Engineer: The target is a CRISPR-associated protein of the VVA1548 family, from Gammaproteobacteria.

Target sequence: MTVYLVSRHQGAVEWMNHMGHQYDLHLTHLDSDNKLLAGDTVVGSLPINLVADLTERGVHYLHLSLYIPEHLRGIELSAEQLSQLYAKLEPYRVQRC

Starting antibody Fv: VH: QVQLQESGPGLVKPSETLSLTCTVSGFSISFNFLHWVRQAPGKGLEWLGVILFAEITYYNTPFTSRLTISVDTSKNQFSLKLSSVTAADTAVYYCARLGYSNIDHWGQGTLVTVSS VL: EIVLTQSPDFQSVTPKEKVTITCRASQSVDYRLHWYQQKPDQSPKLLIKHRSELQSGIPSRFSGSGSGTDFTLTINSLEAEDAATYYCQQTYNSQYTFGQGTKLEIK

Here is the predicted structure of the unmutated complex.
Amino acid sequence: MTVYLVSRHQGAVEWMNHMGHQYDLHLTHLDSDNKLLAGDTVVGSLPINLVADLTERGVHYLHLSLYIPEHLRGIELSAEQLSQLYAKLEPYRVQRC
Amino acid sequence: QVQLQESGPGLVKPSETLSLTCTVSGFSISFNFLHWVRQAPGKGLEWLGVILFAEITYYNTPFTSRLTISVDTSKNQFSLKLSSVTAADTAVYYCARLGYSNIDHWGQGTLVTVSS
Amino acid sequence: EIVLTQSPDFQSVTPKEKVTITCRASQSVDYRLHWYQQKPDQSPKLLIKHRSELQSGIPSRFSGSGSGTDFTLTINSLEAEDAATYYCQQTYNSQYTFGQGTKLEIK
């Protein structure tokens, strides 16, 4: 079972590594060629309709919320700065009606 | 510094429940895959199960009726309970974080002997 | 269940020789095959992840190859410290399995 970090933002990669949160592969987006299997996990900030698709396929979803203040963008952050960022991982399951 | 450490009784009587706790430091169990693996003396590795993100469990099929993996997120600990043990359950038990980045982490292992 | 069969079960080896260990899966696991080393009285240690990804701190003499059902771990110039038992593992589905192990001893 594989954990995919789906994000276009390098700050997400840095934060996940700093916090020791598990991921196996980093992708900038999901596409139809990704071999997602039941039991795999996606970490990202996906639209709700895509999260519903993941849920139907038995793929786990963690929603990443990360805020980087403007004065800290584009620079390498210290371990202390990364620890102080507003960031949250939350599990979701989404069903279509 | 990442550390996993197994703890629990080294001797369990047949038909009773084997209970172990893994204490984790250096990372949060809430955002990782945490595994139990055992090894009978002189034998190979046997995967028992995993808890994902302190919530979702998968058990090796032969163990689904006897095995429970649970968590205490406030203590950053996860636990193994294996019911109705026999001598065949005598093994070294490991807790581990498998599949994380470019390194894995294992506890040192604890021998549990099932004997009268 | 995905059964992993390693070959050989045991091999007595000479330092500096090339050693090859194989792992055959009962069905395709695509690239989700990993290799572990276990020295006597120690916890296992990941060597190779996802068929061929060498892990941090593992010497470059170790390499992995293969796909689908047939996988190989290679030690290009064996060192005495490589005497250990080696296991393949698949994580293709939620029923993880290990191979039976391959024990390498120094002649």

Analyst: Every structure and binding change here comes from a computational prediction, not a measurement.

Engineer: I number each chain sequentially, with H: and L: marking the antibody's heavy and light chains and no prefix on target residues. L:Thr91 makes a backbone-to-backbone hydrogen bond with Met1. So if I introduce L:threonine 91 to aspartate, does binding go down?

Analyst: Yes, it is predicted to drop, so the parent sequence stays. L:Asp91 keeps that bond and adds a side-chain bond to the Met1 backbone, but L:Tyr96 loses its own bond there and L:Ser94 stops packing against Met1. The carboxylate may disturb how the loop holds the target's first residue.

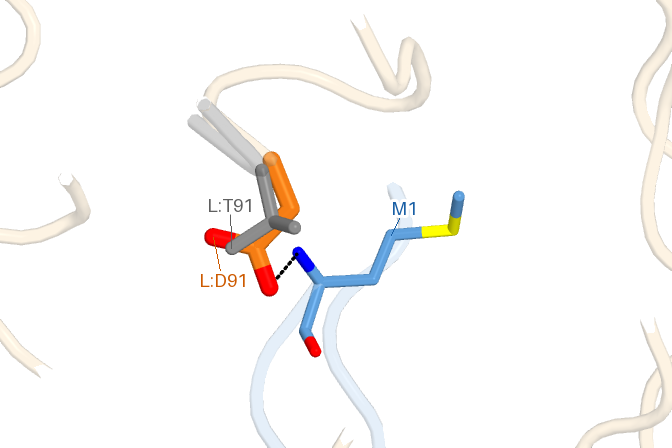
L:threonine 91 to aspartate beside Met1, with the old side chain gray, the new one orange and the target blue. Throughout, dashed lines are the polar contacts of just the one model drawn; the discussion ignores those that don't recur across predictions.

Engineer: H:Phe53 rests against Thr41 and Leu62, while H:Ile103 has no consistent target contact. Is the variant with H:phenylalanine 53 to histidine and H:isoleucine 103 to arginine worth pursuing for binding?

Analyst: Yes, it is predicted to bind better and becomes the parent sequence. H:His53 keeps the packing and hydrogen-bonds to Thr41, and H:Phe31 now reaches Leu62. H:Arg103 makes no lasting contact. A polar ring plausibly suits this partly polar patch, though neither mutation is tested alone.

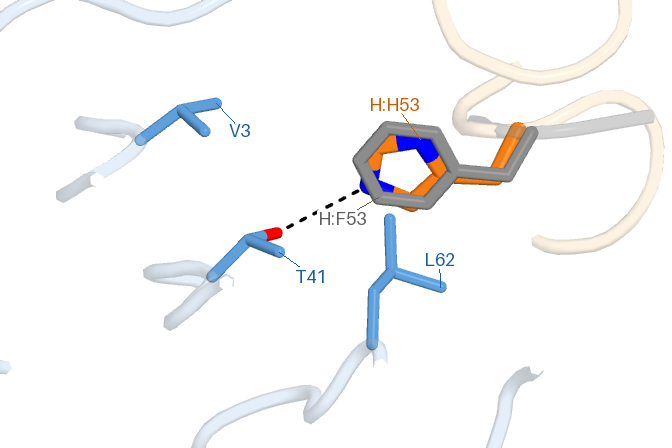
H:phenylalanine 53 to histidine, with target Val3, Thr41 and Leu62.

Engineer: H:Gly99 only grazes Gln22, Tyr23 and Asp24. Does H:glycine 99 to alanine leave affinity intact?

Analyst: Predicted affinity actually increases, and the alanine is carried forward. It packs against Gln22. H:Tyr100 shifts from Gly20 and Gln22 to Asp24, gaining a hydrogen bond through its backbone, and H:Ser101 settles against Tyr23. The added methyl probably fills a small space and steers the loop along this stretch.

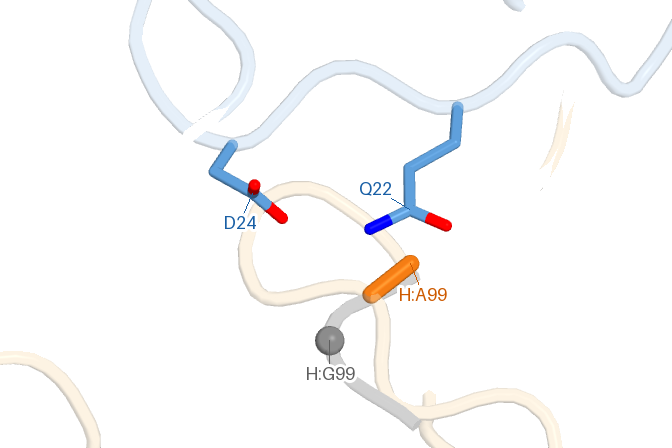
H:glycine 99 to alanine, with target Gln22 and Asp24.

Engineer: H:Phe31 lies against His21, Leu62 and Leu89, and both it and H:Leu98 hydrogen-bond to Gln22 through their backbones. Relative to the parent sequence, does H:phenylalanine 31 to methionine with H:leucine 98 to isoleucine give a tighter or a looser binder?

Analyst: Much looser, by prediction, so neither is kept. H:Met31 retains the other contacts but loses Leu62. H:Ile98 loses its bond to Gln22, as does H:Asn32. Methionine may fill the ring's space poorly, or isoleucine's branch near the backbone may distort the loop.

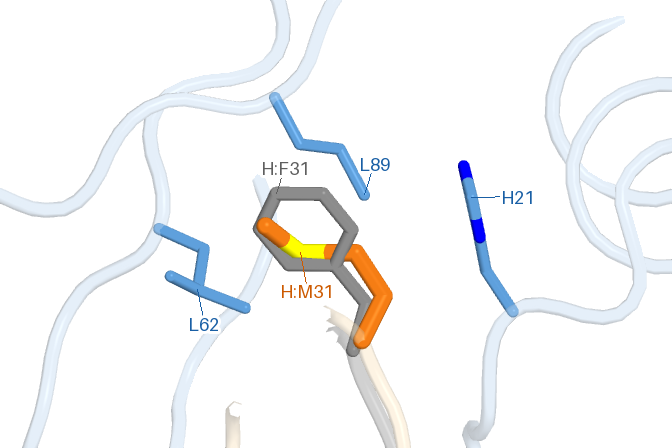
H:phenylalanine 31 to methionine, with target His21, Leu62 and Leu89.

Engineer: H:Asn32 hydrogen-bonds to the Gly20 and Gln22 backbones, and H:Glu55 forms a salt bridge with Arg93. H:Ser101 bonds to the Tyr23 backbone and touches Asp24. Characterise the effect on binding of H:asparagine 32 to aspartate, H:glutamate 55 to tyrosine and H:serine 101 to proline.

Analyst: Strongly unfavourable: predicted binding suffers, and the parent sequence stands. Those hydrogen bonds vanish, and H:Tyr55 trades the salt bridge for packing against Pro91. Aspartate lacks asparagine's side-chain donor and proline has no backbone NH, so missing donors are a likely cause, though the blame cannot be divided.

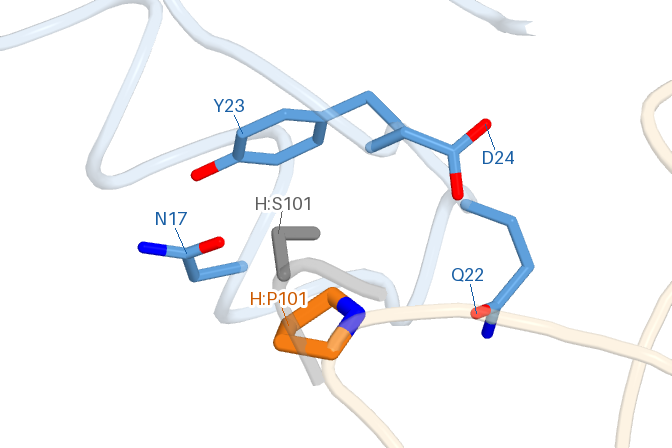
H:serine 101 to proline, with target Asn17, Gln22, Tyr23 and Asp24.

Engineer: Like H:Asn32, H:Arg97 bonds to the Gly20 backbone. If I introduce H:asparagine 32 to leucine and H:arginine 97 to glutamine, does binding go down?

Analyst: Yes, modelled binding drops, and both are discarded. The new side chains only brush the loop around Gly20 and Gln22. Leucine's side chain cannot hydrogen-bond, and glutamine may be too short to stand in for arginine. Either could account for the loss.

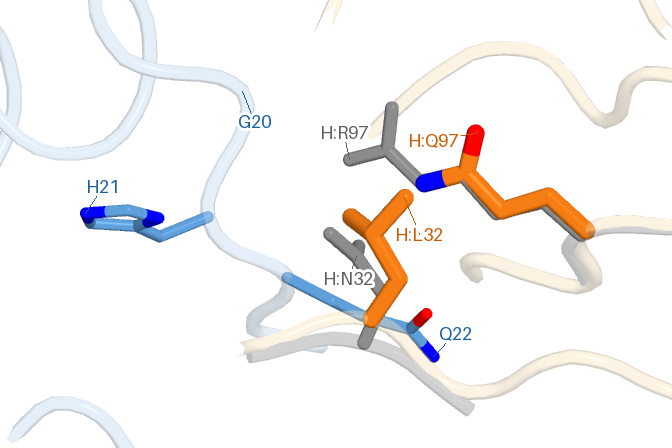
H:asparagine 32 to leucine and H:arginine 97 to glutamine, with target Gly20, His21 and Gln22.

Engineer: H:Leu52 skims Met1, Gly39 and His60, while H:Ser101 holds the Tyr23 backbone. Is H:leucine 52 to phenylalanine with H:serine 101 to glutamate worth pursuing?

Analyst: No, it is predicted to bind far worse. H:Phe52 reaches Leu62, but H:Phe33 loses its packing against Met1. H:Glu101 lies against Tyr23 and Asp24 without serine's hydrogen bonds. Repulsion from Asp24 is plausible, and the bulkier ring may also displace its neighbours.

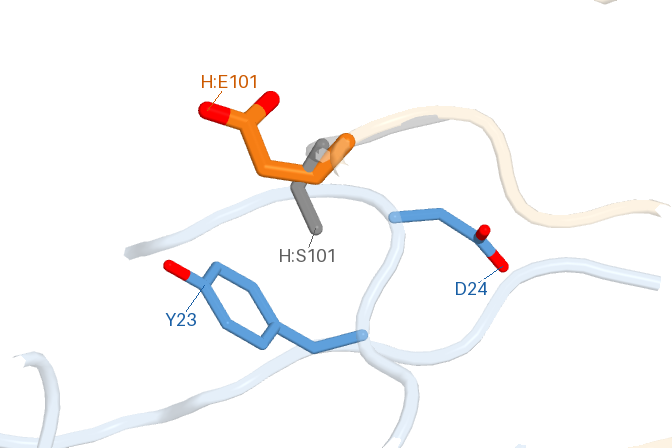
H:serine 101 to glutamate, with target Tyr23 and Asp24.

Engineer: H:Tyr100 rests against Asp24 and bonds to it through its own backbone. Does H:tyrosine 100 to arginine leave affinity intact?

Analyst: No, computed affinity drops, so tyrosine stays. H:Arg100 forms a salt bridge with Asp24 and touches Gln22, but the backbone bond goes, along with the packing of H:Ala99 and the salt bridge of H:Glu55. The new charge pair apparently does not repay the loss of a ring that helps position the loop.

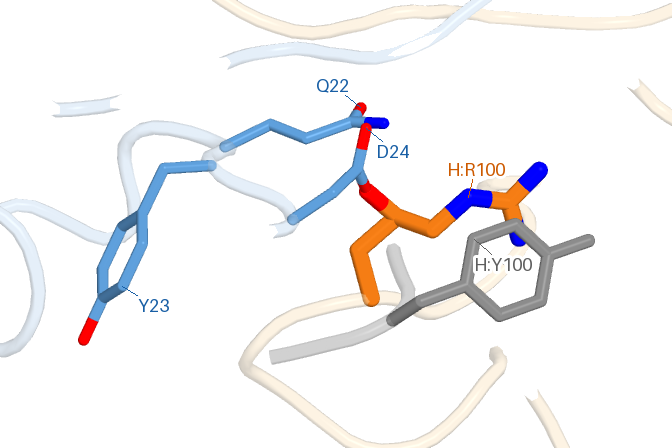
H:tyrosine 100 to arginine, with target Gln22, Tyr23 and Asp24.

Engineer: H:Phe33 packs against Met1, Val3 and Gln22. L:Asn93 hardly reaches Met1, while L:Tyr96 touches it and bonds to its backbone. Is the variant with H:phenylalanine 33 to threonine, L:asparagine 93 to valine and L:tyrosine 96 to valine tighter or looser than the parent sequence?

Analyst: Looser in the prediction, and it is set aside. H:Thr33 adds a hydrogen bond to Gln22 but gives up the ring's packing, and both valines merely graze Met1. Removing the aromatic rings probably leaves the space around Met1 underfilled, even though H:Val50 now touches it.

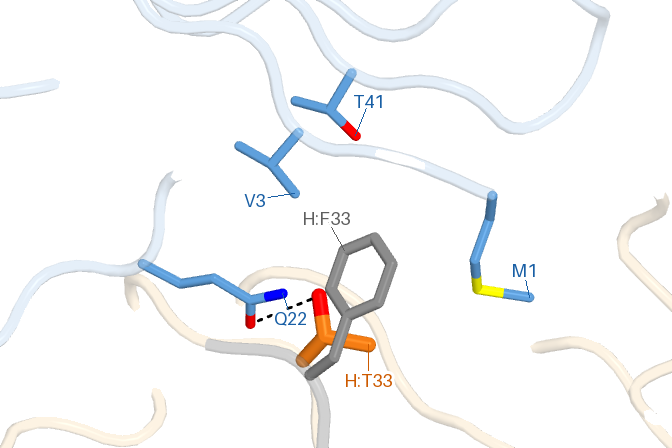
H:phenylalanine 33 to threonine, with target Met1, Val3, Gln22 and Thr41.

Engineer: H:Phe33 has that same packing, H:Ser101 contacts Tyr23 and Asp24, and L:Tyr31 bonds to Tyr4 and touches Leu25. Characterise the effect of H:phenylalanine 33 to tyrosine, H:serine 101 to asparagine and L:tyrosine 31 to tryptophan.

Analyst: Favourable: predicted binding improves, and all three enter the parent sequence. H:Tyr33 keeps the ring's contacts and adds hydrogen bonds to the Gly39 and Thr41 backbones and the Thr41 side chain. H:Asn101 bonds to the side chain of Tyr23 in place of its backbone. L:Trp31 keeps Leu25 but loses the Tyr4 bond. The new hydroxyl is an attractive explanation, but no variant isolates it.

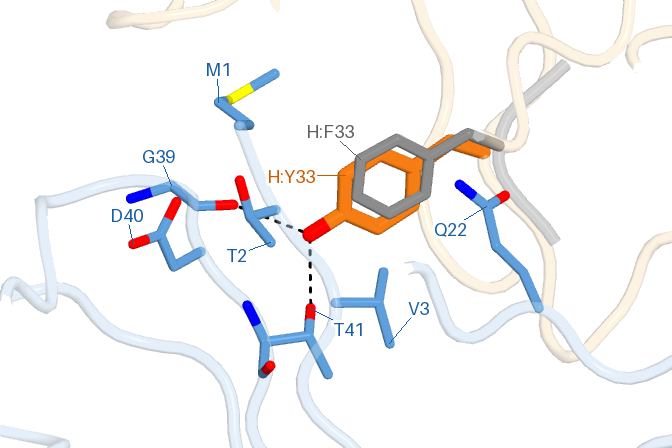
H:phenylalanine 33 to tyrosine, with target residues including Met1, Val3, Gln22, Gly39 and Thr41.

Engineer: H:Ala99 sits against Gln22, and H:Asn101 contacts Tyr23 and Asp24. So if I introduce H:alanine 99 to asparagine and H:asparagine 101 to histidine, does binding go down?

Analyst: No, it is expected to hold about steady, and the parent sequence stays. H:His101 reproduces asparagine's contacts, while H:Asn99 only brushes the target. Alanine's packing may therefore matter less than the loop shape gained by replacing glycine, although the two mutations could offset each other.

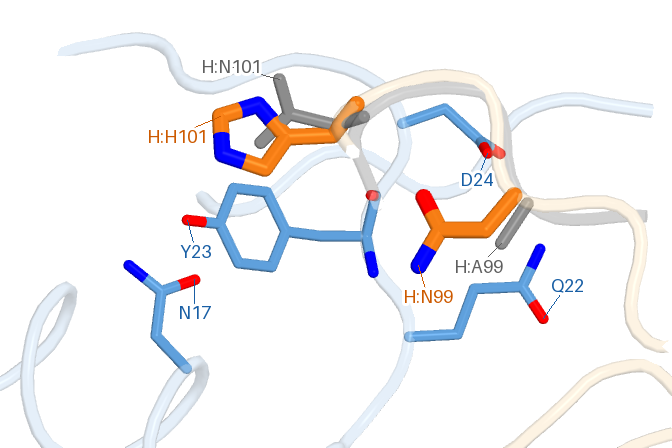
H:asparagine 101 to histidine and H:alanine 99 to asparagine, with target Asn17, Gln22, Tyr23 and Asp24.

Engineer: H:Phe31 covers His21, Leu62 and Leu89. H:Tyr58 touches Met1 and Gly39 and hydrogen-bonds to His60. Is H:phenylalanine 31 to serine with H:tyrosine 58 to phenylalanine worth pursuing?

Analyst: No, modelled binding is worse. H:Ser31 bonds to His21 but loses the leucines. H:Phe58 keeps its packing without the His60 bond, and H:His53 loses its bond to Thr41. Uncovering the hydrophobic patch is a likely cost, and the missing tyrosine hydroxyl may add to it.

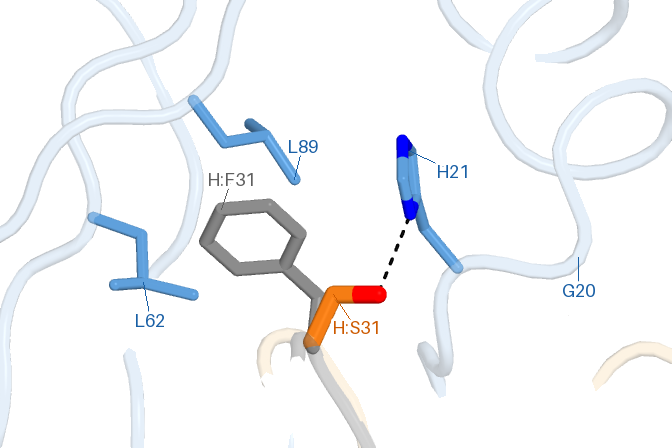
H:phenylalanine 31 to serine, with target Gly20, His21, Leu62 and Leu89.

Engineer: H:Ile56 leans on His60, and L:Tyr92 on Leu37. Do H:isoleucine 56 to glutamine and L:tyrosine 92 to asparagine leave affinity intact?

Analyst: Yes, predicted affinity is essentially intact, though neither is adopted. H:Gln56 still meets His60, while L:Asn92 scarcely reaches Leu37. Some hydrogen bonding to Thr41 goes, but H:Leu52 and H:His53 gain packing against His60, which may compensate.

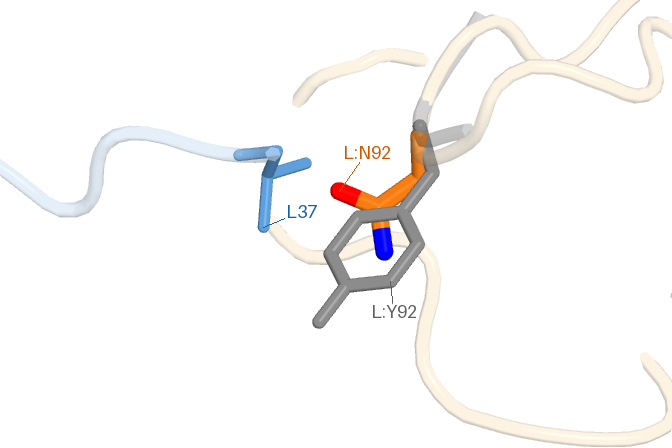
L:tyrosine 92 to asparagine, with target Leu37.

Engineer: H:Asn101 bonds to Tyr23 and packs against it and Asp24. Relative to the parent sequence, is H:asparagine 101 to glycine tighter or looser?

Analyst: Neither; computed affinity roughly matches, and asparagine stays. H:Gly101 makes a backbone-to-backbone bond with Tyr23, and H:Asn102 picks up bonds to the His21 and Tyr23 backbones. These seem to substitute for the missing side chain.

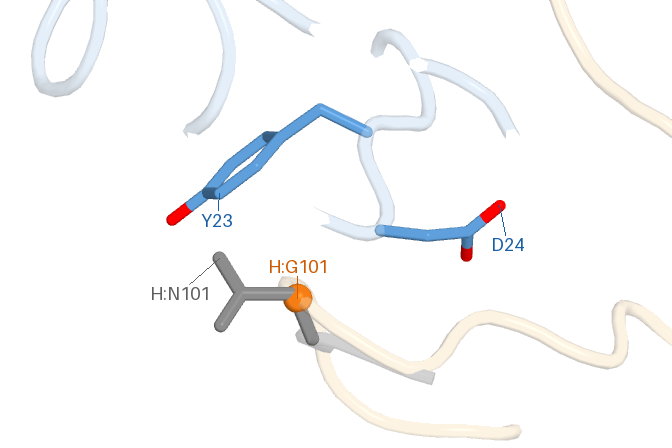
H:asparagine 101 to glycine, with target Tyr23 and Asp24.

Engineer: H:Asn32 holds the Gly20 and Gln22 backbones, L:Asp30 has no stable contact, and L:Ser94 touches Met1. Characterise the effect of H:asparagine 32 to threonine, L:aspartate 30 to glycine and L:serine 94 to tryptophan.

Analyst: Unfavourable: predicted binding suffers badly, and none is kept. H:Thr32 bonds to Gln22 but no longer to the target backbone. L:Trp94 stays against Met1 and bonds to the Gly39 backbone, while H:Tyr33 loses its bonds to the Gly39 and Thr41 backbones. Replacing H:Asn32 is again suspect, though tryptophan may also crowd H:Tyr33.

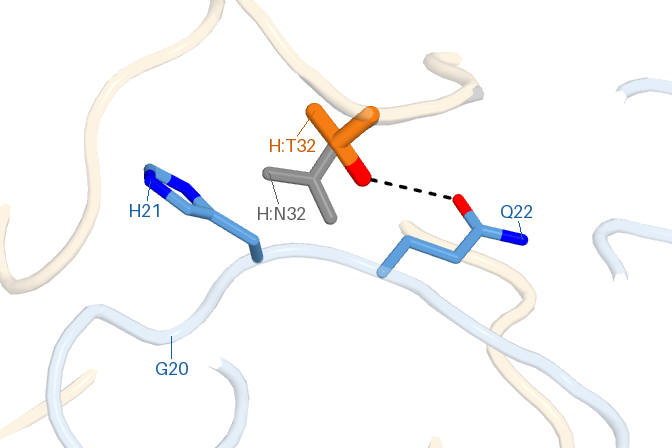
H:asparagine 32 to threonine, with target Gly20, His21 and Gln22.

Engineer: H:Tyr100 has its packing and backbone bond with Asp24. If I introduce H:tyrosine 100 to phenylalanine, does binding go down?

Analyst: No, it holds about steady in the prediction, leaving the parent sequence in place. H:Phe100 keeps the backbone bond, although it and L:His50 stop packing against Asp24. Together with the arginine result, this suggests that the ring and backbone bond matter more than the hydroxyl.

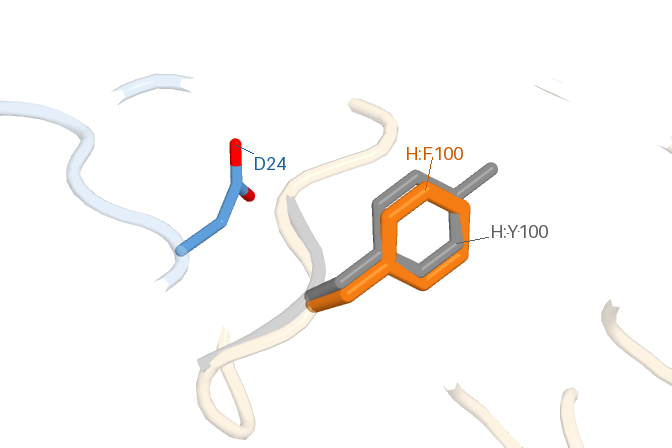
H:tyrosine 100 to phenylalanine, with target Asp24.

Engineer: H:Ile56 rests against His60. Is the H:isoleucine 56 to valine variant worth pursuing?

Analyst: Not for binding, which is predicted to be about unchanged, so isoleucine stays. H:Val56 still touches His60. Glutamine does too, so this contact appears to accept varied side chains.

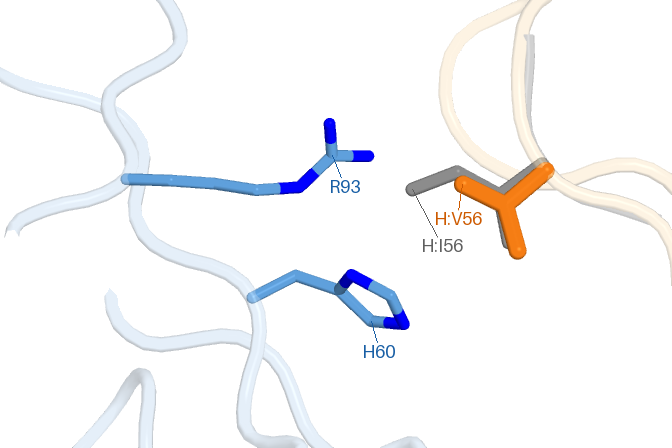
H:isoleucine 56 to valine, with target His60 and Arg93.

Engineer: Which design comes out best overall?

Analyst: The one combining H:phenylalanine 33 to tyrosine, H:phenylalanine 53 to histidine, H:glycine 99 to alanine, H:serine 101 to asparagine, H:isoleucine 103 to arginine and L:tyrosine 31 to tryptophan. It is predicted to bind far better than the start, with a confidently modelled interface.

Its sequence is: VH: QVQLQESGPGLVKPSETLSLTCTVSGFSISFNYLHWVRQAPGKGLEWLGVILHAEITYYNTPFTSRLTISVDTSKNQFSLKLSSVTAADTAVYYCARLAYNNRDHWGQGTLVTVSS VL: EIVLTQSPDFQSVTPKEKVTITCRASQSVDWRLHWYQQKPDQSPKLLIKHRSELQSGIPSRFSGSGSGTDFTLTINSLEAEDAATYYCQQTYNSQYTFGQGTKLEIK

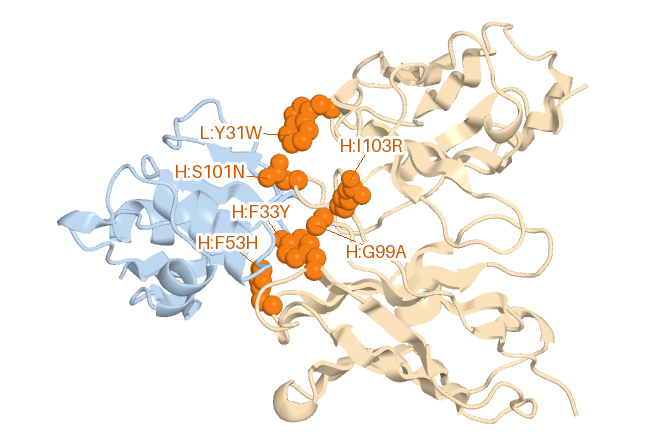
The whole final complex, with the target pale blue, the binder pale orange and side chains that differ from the start as orange spheres.

Engineer: What does this target want from a binder?

Analyst: The predictions favour hydrogen bonds along the target loop from Gly20 to Asp24, with aromatic packing beside it. That means side-chain donors at H:Asn32 and H:Arg97, alanine over glycine at H:99, and a ring at H:100. They also favour H:Phe31 over the Leu62 and Leu89 patch, and polar rings at H:Tyr33 and H:His53 facing Thr41. Met1 is held by H:Tyr33, H:Tyr58, L:Thr91, L:Ser94 and L:Tyr96. There is more freedom at H:56, and H:101 accepts asparagine, histidine or glycine.

They disfavour aspartate at L:91 and arginine at H:100, where a new contact comes at the expense of existing ones. Less certainly, because the evidence comes from combined mutations, they argue against replacing H:Asn32, putting proline or glutamate at H:101, and removing the rings at H:31, H:33 or L:96.